Student: The target is a Uma2 family endonuclease from Cyanophyceae: MKYWFYWRSYINSNQQGGKVYTEVPCRTYKQGRRPDVAYLTPELVTEFGDVPTLPQSFPLIAEIVSPTDLAEELFLKAQEYLQSGCEEVWLVFPESQLVFVITDNQVCGFKAGDVVSFSKVLLGFSVAVDELLG

The starting binder is an antibody Fv, numbered sequentially along each chain: VH: QITLKESGPTLVKPTQTLTLTCTVSGFYVEFQIINWIRQPPGKALEWLGVIGIRKPNEYNAAFMSRLTITKDNSKNQVVLTMNNMDPVDTATYYCARRSLALSYYRFYYWGQGTLVTVSS VL: DIQMTQSPSSLSASVGDRVTITCKASQDIDGGLAWYQQKPGKAPKLLIYDTSKRETGVPDRFSGSGYGTDFTFTISSLQPEDIATYFCQQTYSLPATFGQGTKLEIK

Backbone model:
Amino acid sequence: MKYWFYWRSYINSNQQGGKVYTEVPCRTYKQGRRPDVAYLTPELVTEFGDVPTLPQSFPLIAEIVSPTDLAEELFLKAQEYLQSGCEEVWLVFPESQLVFVITDNQVCGFKAGDVVSFSKVLLGFSVAVDELLG
Amino acid sequence: QITLKESGPTLVKPTQTLTLTCTVSGFYVEFQIINWIRQPPGKALEWLGVIGIRKPNEYNAAFMSRLTITKDNSKNQVVLTMNNMDPVDTATYYCARRSLALSYYRFYYWGQGTLVTVSS
Amino acid sequence: DIQMTQSPSSLSASVGDRVTITCKASQDIDGGLAWYQQKPGKAPKLLIYDTSKRETGVPDRFSGSGYGTDFTFTISSLQPEDIATYFCQQTYSLPATFGQGTKLEIK
């Protein structure tokens, strides 16, 4: 799947900098994690370089939900990231066609026909749910 | 819920050392960038310095000779130490959390502030 | 250091009025400017970042514009709860520097 493509294309065309990673491990306050998609800001790319495991969470993470995932565990995982250096988590539900964007002060849901258009990390980024999950 | 709270003495005599503690909740200070900012009565805010995750601290040049910022991860605290206090250092002192987003020195989360008066 | 100069220093206006506050940087800061509201005895509240983008939950009567060195903050229709001091901050480089503030009162 090409979920990382939308973030990578955006940062390139807007000269925002930073890097998009897939399946790169990080540490939280609690454990090691391996988010499906992650973005690291230019400042943090400079700070950490080519470490094999990021010693904190990524500022922006997307988790692609499988049918066997438990809902409480997904939202607790999002909170774990947010407490460990993450500013924004996307929970992407391909089967139910839902996207949740979670920050310290909001949980926003988006369904088929909606546009996800307010990232606190990728300012100005938007993508239609139908395009993302289509 | 994200909170930051400053604590420490409200009255300090000239030449003494000020120690202020920023205690945070809702996140772990180990993974965040914390700034100290002060506001003298009726005047503009002044940025004092920042402690990050791995980078060396940065301090405002006007204060760097007498300013130290440290973290205590086990207590979830950031500590400001400022030597040789003078009456002009009378101000409300804030700790604030910086966004990790690109090229930002904006401050969304602030403590309530603590007024420190420096006088004989 | 980048100096931020704000005008006016105080302003009195009626409910419903359009209020405009300006901020000038001593050097080019691109669009790296934020606006804060501070009510008496409270910490600053971030309203506008990157010159023109409203923070989450900020009413759309608050707006910002500008680029380079000259920036403007506007309240399109003043409300009673908007009594506060407003100030700009350049977000371009360290040290972070702030305007001296504009005290807004309702007449």

How does it sit?

Tutor: All structures and outcomes here come from prediction, not measurement, so real binding may differ. VH makes most of the contacts. In CDR-H1, Y28 lies against target Y29 and Q83, and F31 against target T28, Y29, Q56 and S84. CDR-H2 meets the target helix carrying E43, E47 and F48, while CDR-H3 reaches target E87, D104 and N105. VL E55 forms a salt bridge with target K120. This is the reference until another design beats it.

Student: What does VH R98→N/R106→Q do?

Tutor: It comes out far behind in the prediction. These CDR-H3 arginines only graze target E87 and K120, respectively, yet the new design cannot be placed reliably on the target. Losing positive charge near an acidic surface may matter, but the two replacements cannot be judged separately.

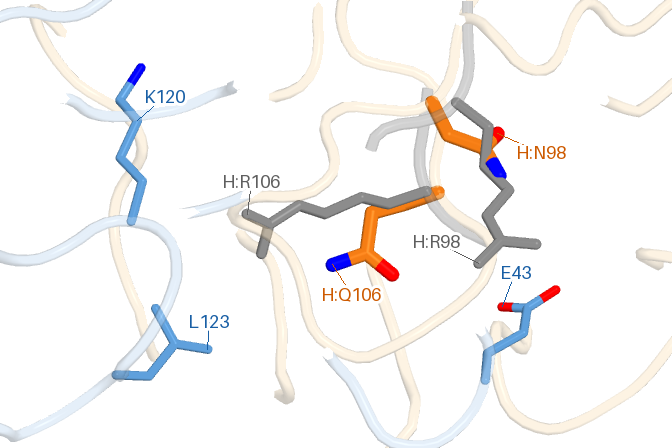
VH R98→N/R106→Q laid onto the reference pose near target E43, K120 and L123, with old side chains gray, new ones orange and target residues blue. Dashes in these pictures mark polar contacts in a single prediction; some don't hold up in repeat predictions, and the text doesn't count them.

Student: And VH K55→E/VL Y49→F?

Tutor: That also falls far behind, again with an uncertain pose. VH K55 in CDR-H2 forms a salt bridge with target E43, which glutamate would probably repel. Framework residue VL Y49, only brushing target L123, loses its hydroxyl. The charge reversal is the likelier cause, though it is not isolated.

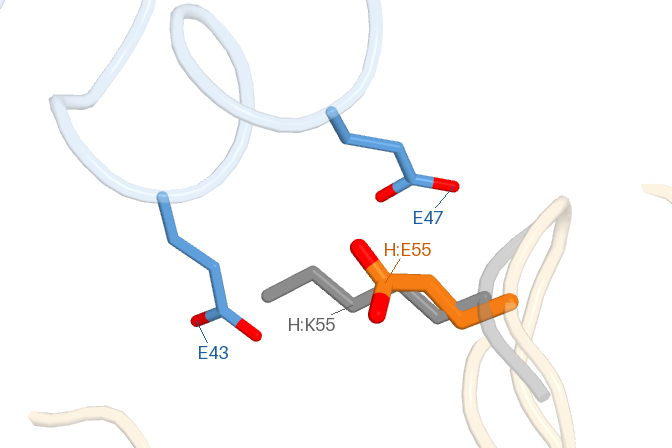
VH K55→E laid onto the reference pose near target E43 and E47.

Student: What about VH I53→L?

Tutor: The prediction puts it far ahead, and it becomes the reference. Isoleucine at this CDR-H2 position hardly reaches target Q56, whereas leucine rests against target E47, F48 and Q56. The two are equal in size, but leucine branches farther from the backbone, which apparently suits this surface.

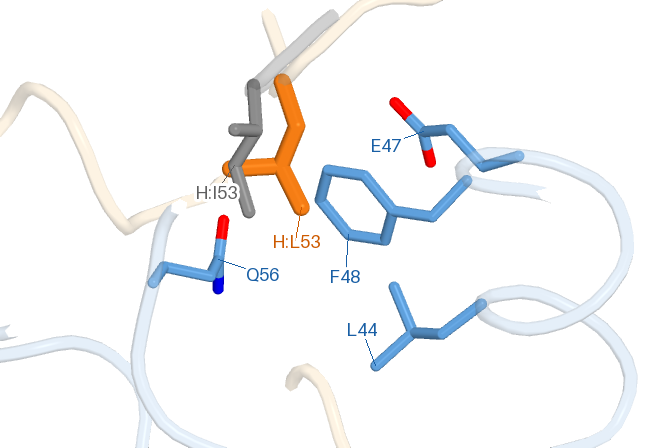
VH I53→L with target L44, E47, F48 and Q56.

Student: How does VH G26→H/VL Y49→M fare?

Tutor: It comes out behind. VH position 26 in CDR-H1 skims target Q83 either way, and methionine lies against target L123 as VL Y49 now does. Elsewhere, VH F27 and L100 gain packing, but VH I2 loses its contact with target D104, and VH R97 its salt bridge there. Those losses may outweigh the gains.

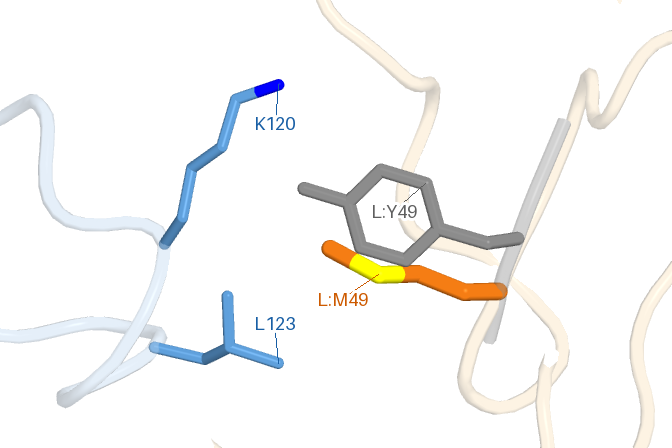
VL Y49→M beside target K120 and L123.

Student: What happens with VH Q32→R?

Tutor: This design comes out ahead and is the new reference, keeping VH L53. The CDR-H1 glutamine has only a faint contact with target G85. Arginine packs there, hydrogen-bonds to the backbone of target C86, and forms salt bridges with target E87 and D104. A long, positive side chain seems well matched to this acidic patch.

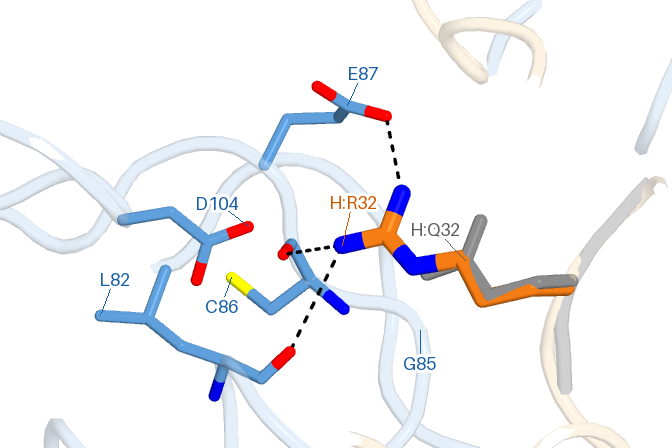
VH Q32→R with target L82, G85, C86, E87 and D104.

Student: And VH F27→S, in the same loop?

Tutor: It lands far behind. Phenylalanine scarcely meets target Q83, and serine adds a hydrogen bond to that residue's backbone. However, VH F31, L53 and L100 lose contact with target T28, Q56 and G85, respectively. The ring may support the loop's shape, which a new hydrogen bond would not replace.

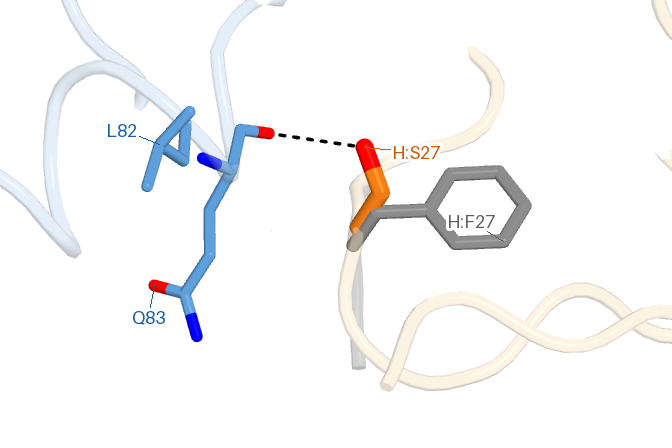
VH F27→S near target L82 and Q83.

Student: What does VH Y28→W/R98→T give?

Tutor: A design far behind in the prediction. Tryptophan still covers target Y29 and Q83, but the backbone-to-backbone hydrogen bond with Q83 disappears. In this reference VH R98 has a salt bridge with target E43; threonine makes no lasting contact, and VH K55 loses its own bridge to E43. Either replacement could be responsible.

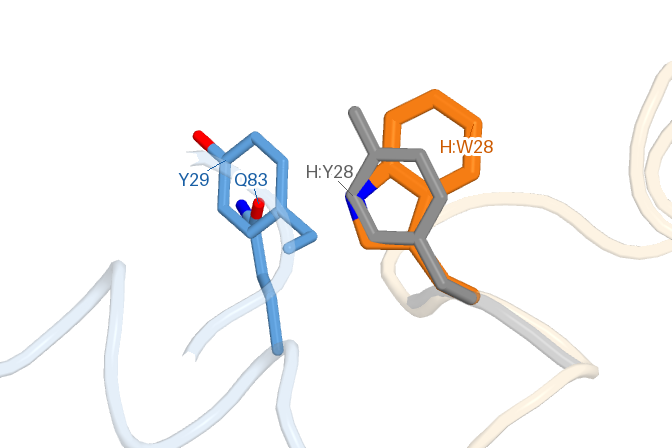
VH Y28→W with target Y29 and Q83.

Student: And VH R98→S alone?

Tutor: That too comes out far behind. Serine is short and neutral, and the salt bridge to target E43 goes. VH Y28, F31 and L53 also lose contacts, although VH A101 and L102 gain some. This isolates the arginine, suggesting that its charge and reach help seat the wider interface.

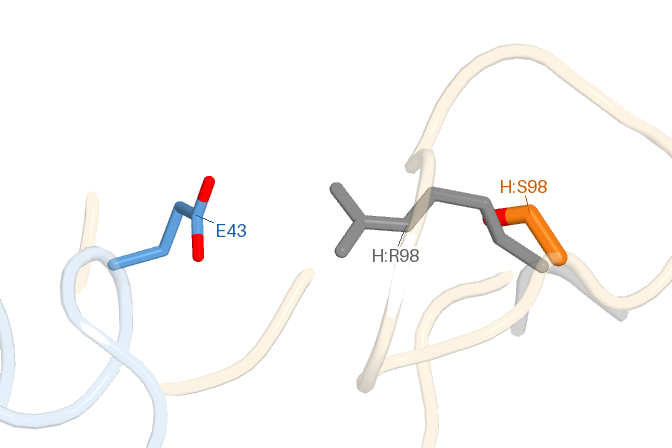
VH R98→S beside target E43.

Student: What about VH R54→L/Y104→R?

Tutor: It comes out about level, so the reference stays. Like the arginine, VH L54 lies against target E47 and F48 and hydrogen-bonds to E47 through its backbone, so charge appears dispensable there. In CDR-H3, VH Y104 only grazes target E43, and its replacement finds no steady partner.

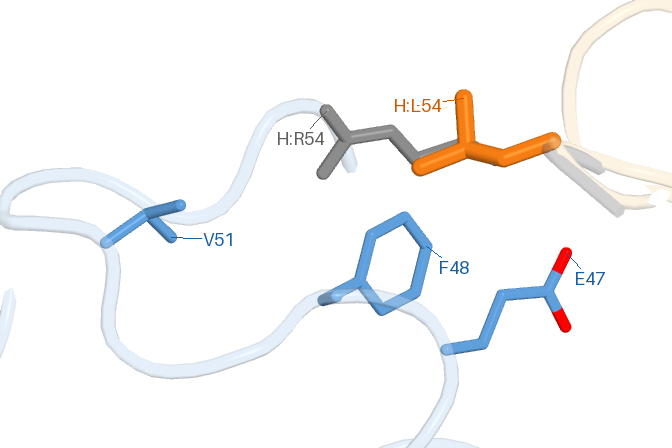
VH R54→L with target E47, F48 and V51.

Student: How does VH R32→T/L100→R do?

Tutor: The prediction places it far behind. Threonine gives up everything VH R32 does at target G85, C86, E87 and D104. Arginine at VH position 100 keeps the backbone hydrogen bond to target E87, but trades leucine's packing against target G85 and E87 for a salt bridge with target E47 and contacts with Q56. These apparently fail to compensate, though each replacement's share is unknown.

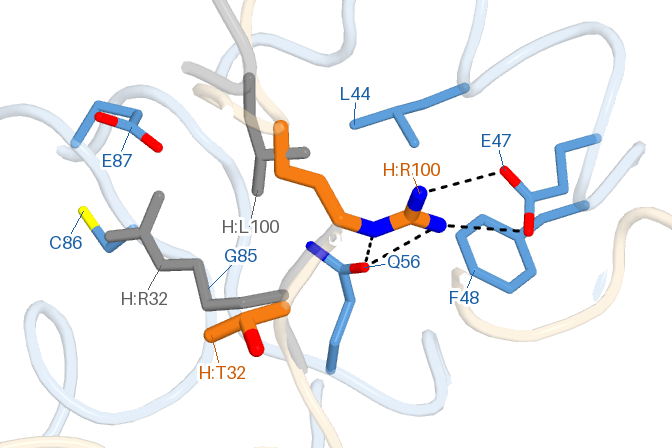
VH R32→T/L100→R with target L44, E47, F48, Q56, G85, C86 and E87.

Student: And VH S99→R/VL E55→Q?

Tutor: It trails far behind. In this reference VH S99 just brushes target E87; arginine forms a salt bridge there, packs against target K120 and hydrogen-bonds to its backbone. But the CDR-L2 glutamine loses the bridge to K120, and VH R32 and K55 lose theirs to target D104 and E43. The bulkier arginine may disturb existing pairings, though it is not tested alone.

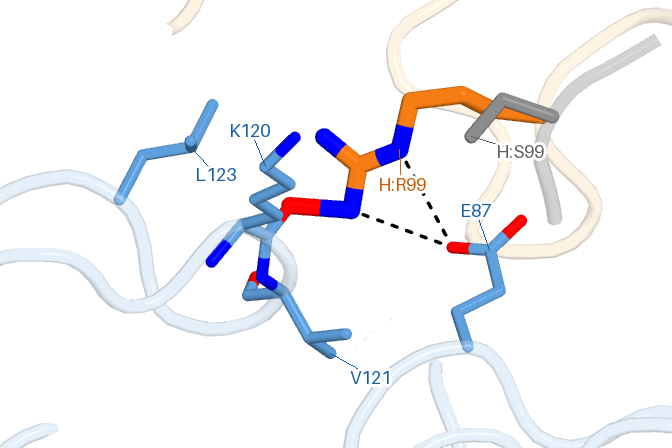
VH S99→R with target E87, K120, V121 and L123.

Student: What comes of VH L102→S/VL K53→Y?

Tutor: It moves ahead, and both replacements join the reference. Serine in CDR-H3 gives up leucine's packing against target Q16 and T41 and only skims target E43. In CDR-L2, tyrosine settles against target L123, which lysine hardly reaches. VL D50 also gains contact with L123, and VH A101 with target E87. An aromatic ring against leucine is a plausible benefit, but the credit belongs to the pair.

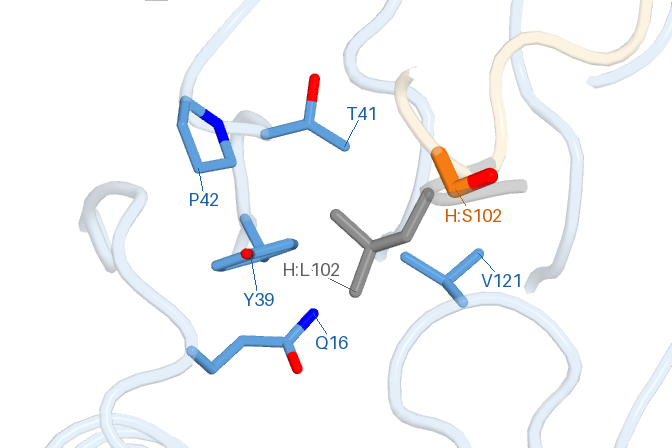
VH L102→S with target Q16, Y39, T41, P42 and V121.

Student: What about VH S103→D?

Tutor: It is roughly level in the prediction and is not kept. This CDR-H3 serine rests against target E43. Aspartate adds packing with target P42 and hydrogen bonds to target T41 and the E43 backbone, but brings negative charge close to that glutamate. The effects may cancel.

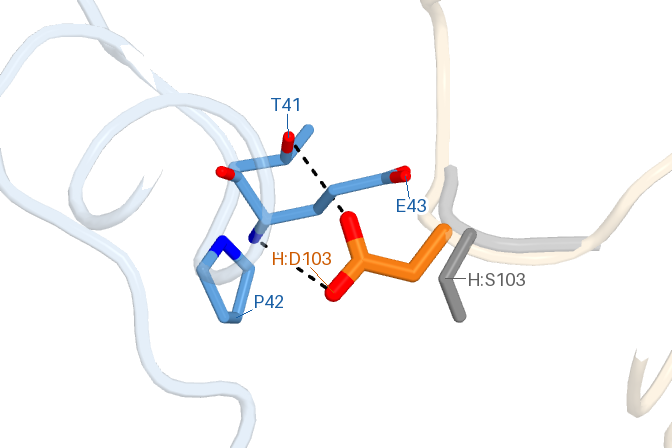
VH S103→D with target T41, P42 and E43.

Student: And VH Y105→K/Y108→D?

Tutor: This one comes out ahead and becomes the reference. In CDR-H3, Y105 only grazes target E43, and lysine has no stable contact. VH Y108 hydrogen-bonds to target N105, whereas aspartate sits near the like charge of target E87. VH Y109 takes over the bond to N105 and VH F27 packs against target Q83, but VH R32 loses its packing with target G85, and VL E55 its bridge to target K120. The contacts do not clearly explain the gain.

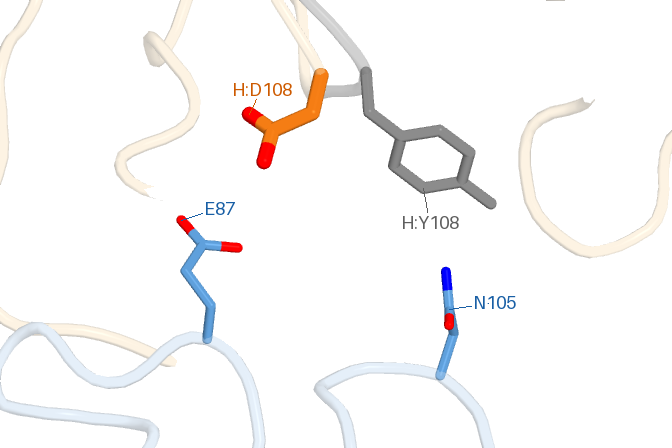
VH Y108→D near target E87 and N105.

Student: Which design is best overall?

Tutor: That one, far ahead of the start in the prediction, with a confidently modelled interface. It carries VH Q32→R/I53→L/L102→S/Y105→K/Y108→D and VL K53→Y: VH: QITLKESGPTLVKPTQTLTLTCTVSGFYVEFRIINWIRQPPGKALEWLGVIGLRKPNEYNAAFMSRLTITKDNSKNQVVLTMNNMDPVDTATYYCARRSLASSYKRFDYWGQGTLVTVSS VL: DIQMTQSPSSLSASVGDRVTITCKASQDIDGGLAWYQQKPGKAPKLLIYDTSYRETGVPDRFSGSGYGTDFTFTISSLQPEDIATYFCQQTYSLPATFGQGTKLEIK

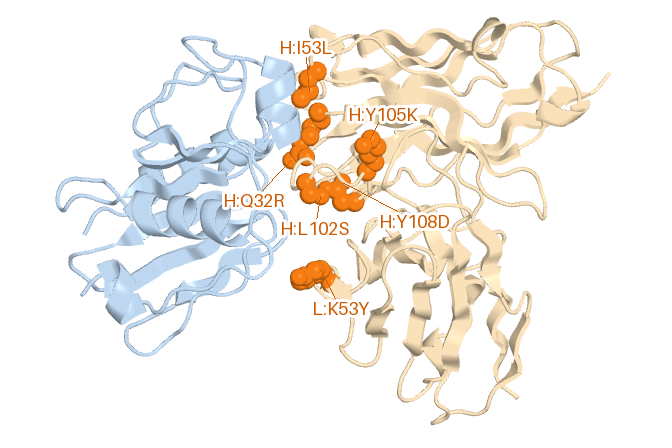
The whole final complex, with the target pale blue, the binder pale orange and side chains that differ from the start as orange spheres.

Student: So what does this target want from a binder?

Tutor: The predictions favor long, positive side chains at particular acidic sites: VH R32 at target E87, VH R97 at target D104, and VH K55 and R98 at target E43. They favor leucine at VH 53 against target F48, and phenylalanine at VH 27. Single replacements support VH F27, R32, L53 and R98 most directly. The best design also places aromatic VH Y28 and F31 around target Y29, VH L100 against target G85 and E87, and VL Y49 and Y53 against target L123.

They argue against shortening those key arginines, shrinking VH F27 or, probably, making VH 55 acidic. Extra arginine is no general remedy: the designs carrying it at VH 99 or 100 gain a salt bridge, lose established contacts and fall far behind.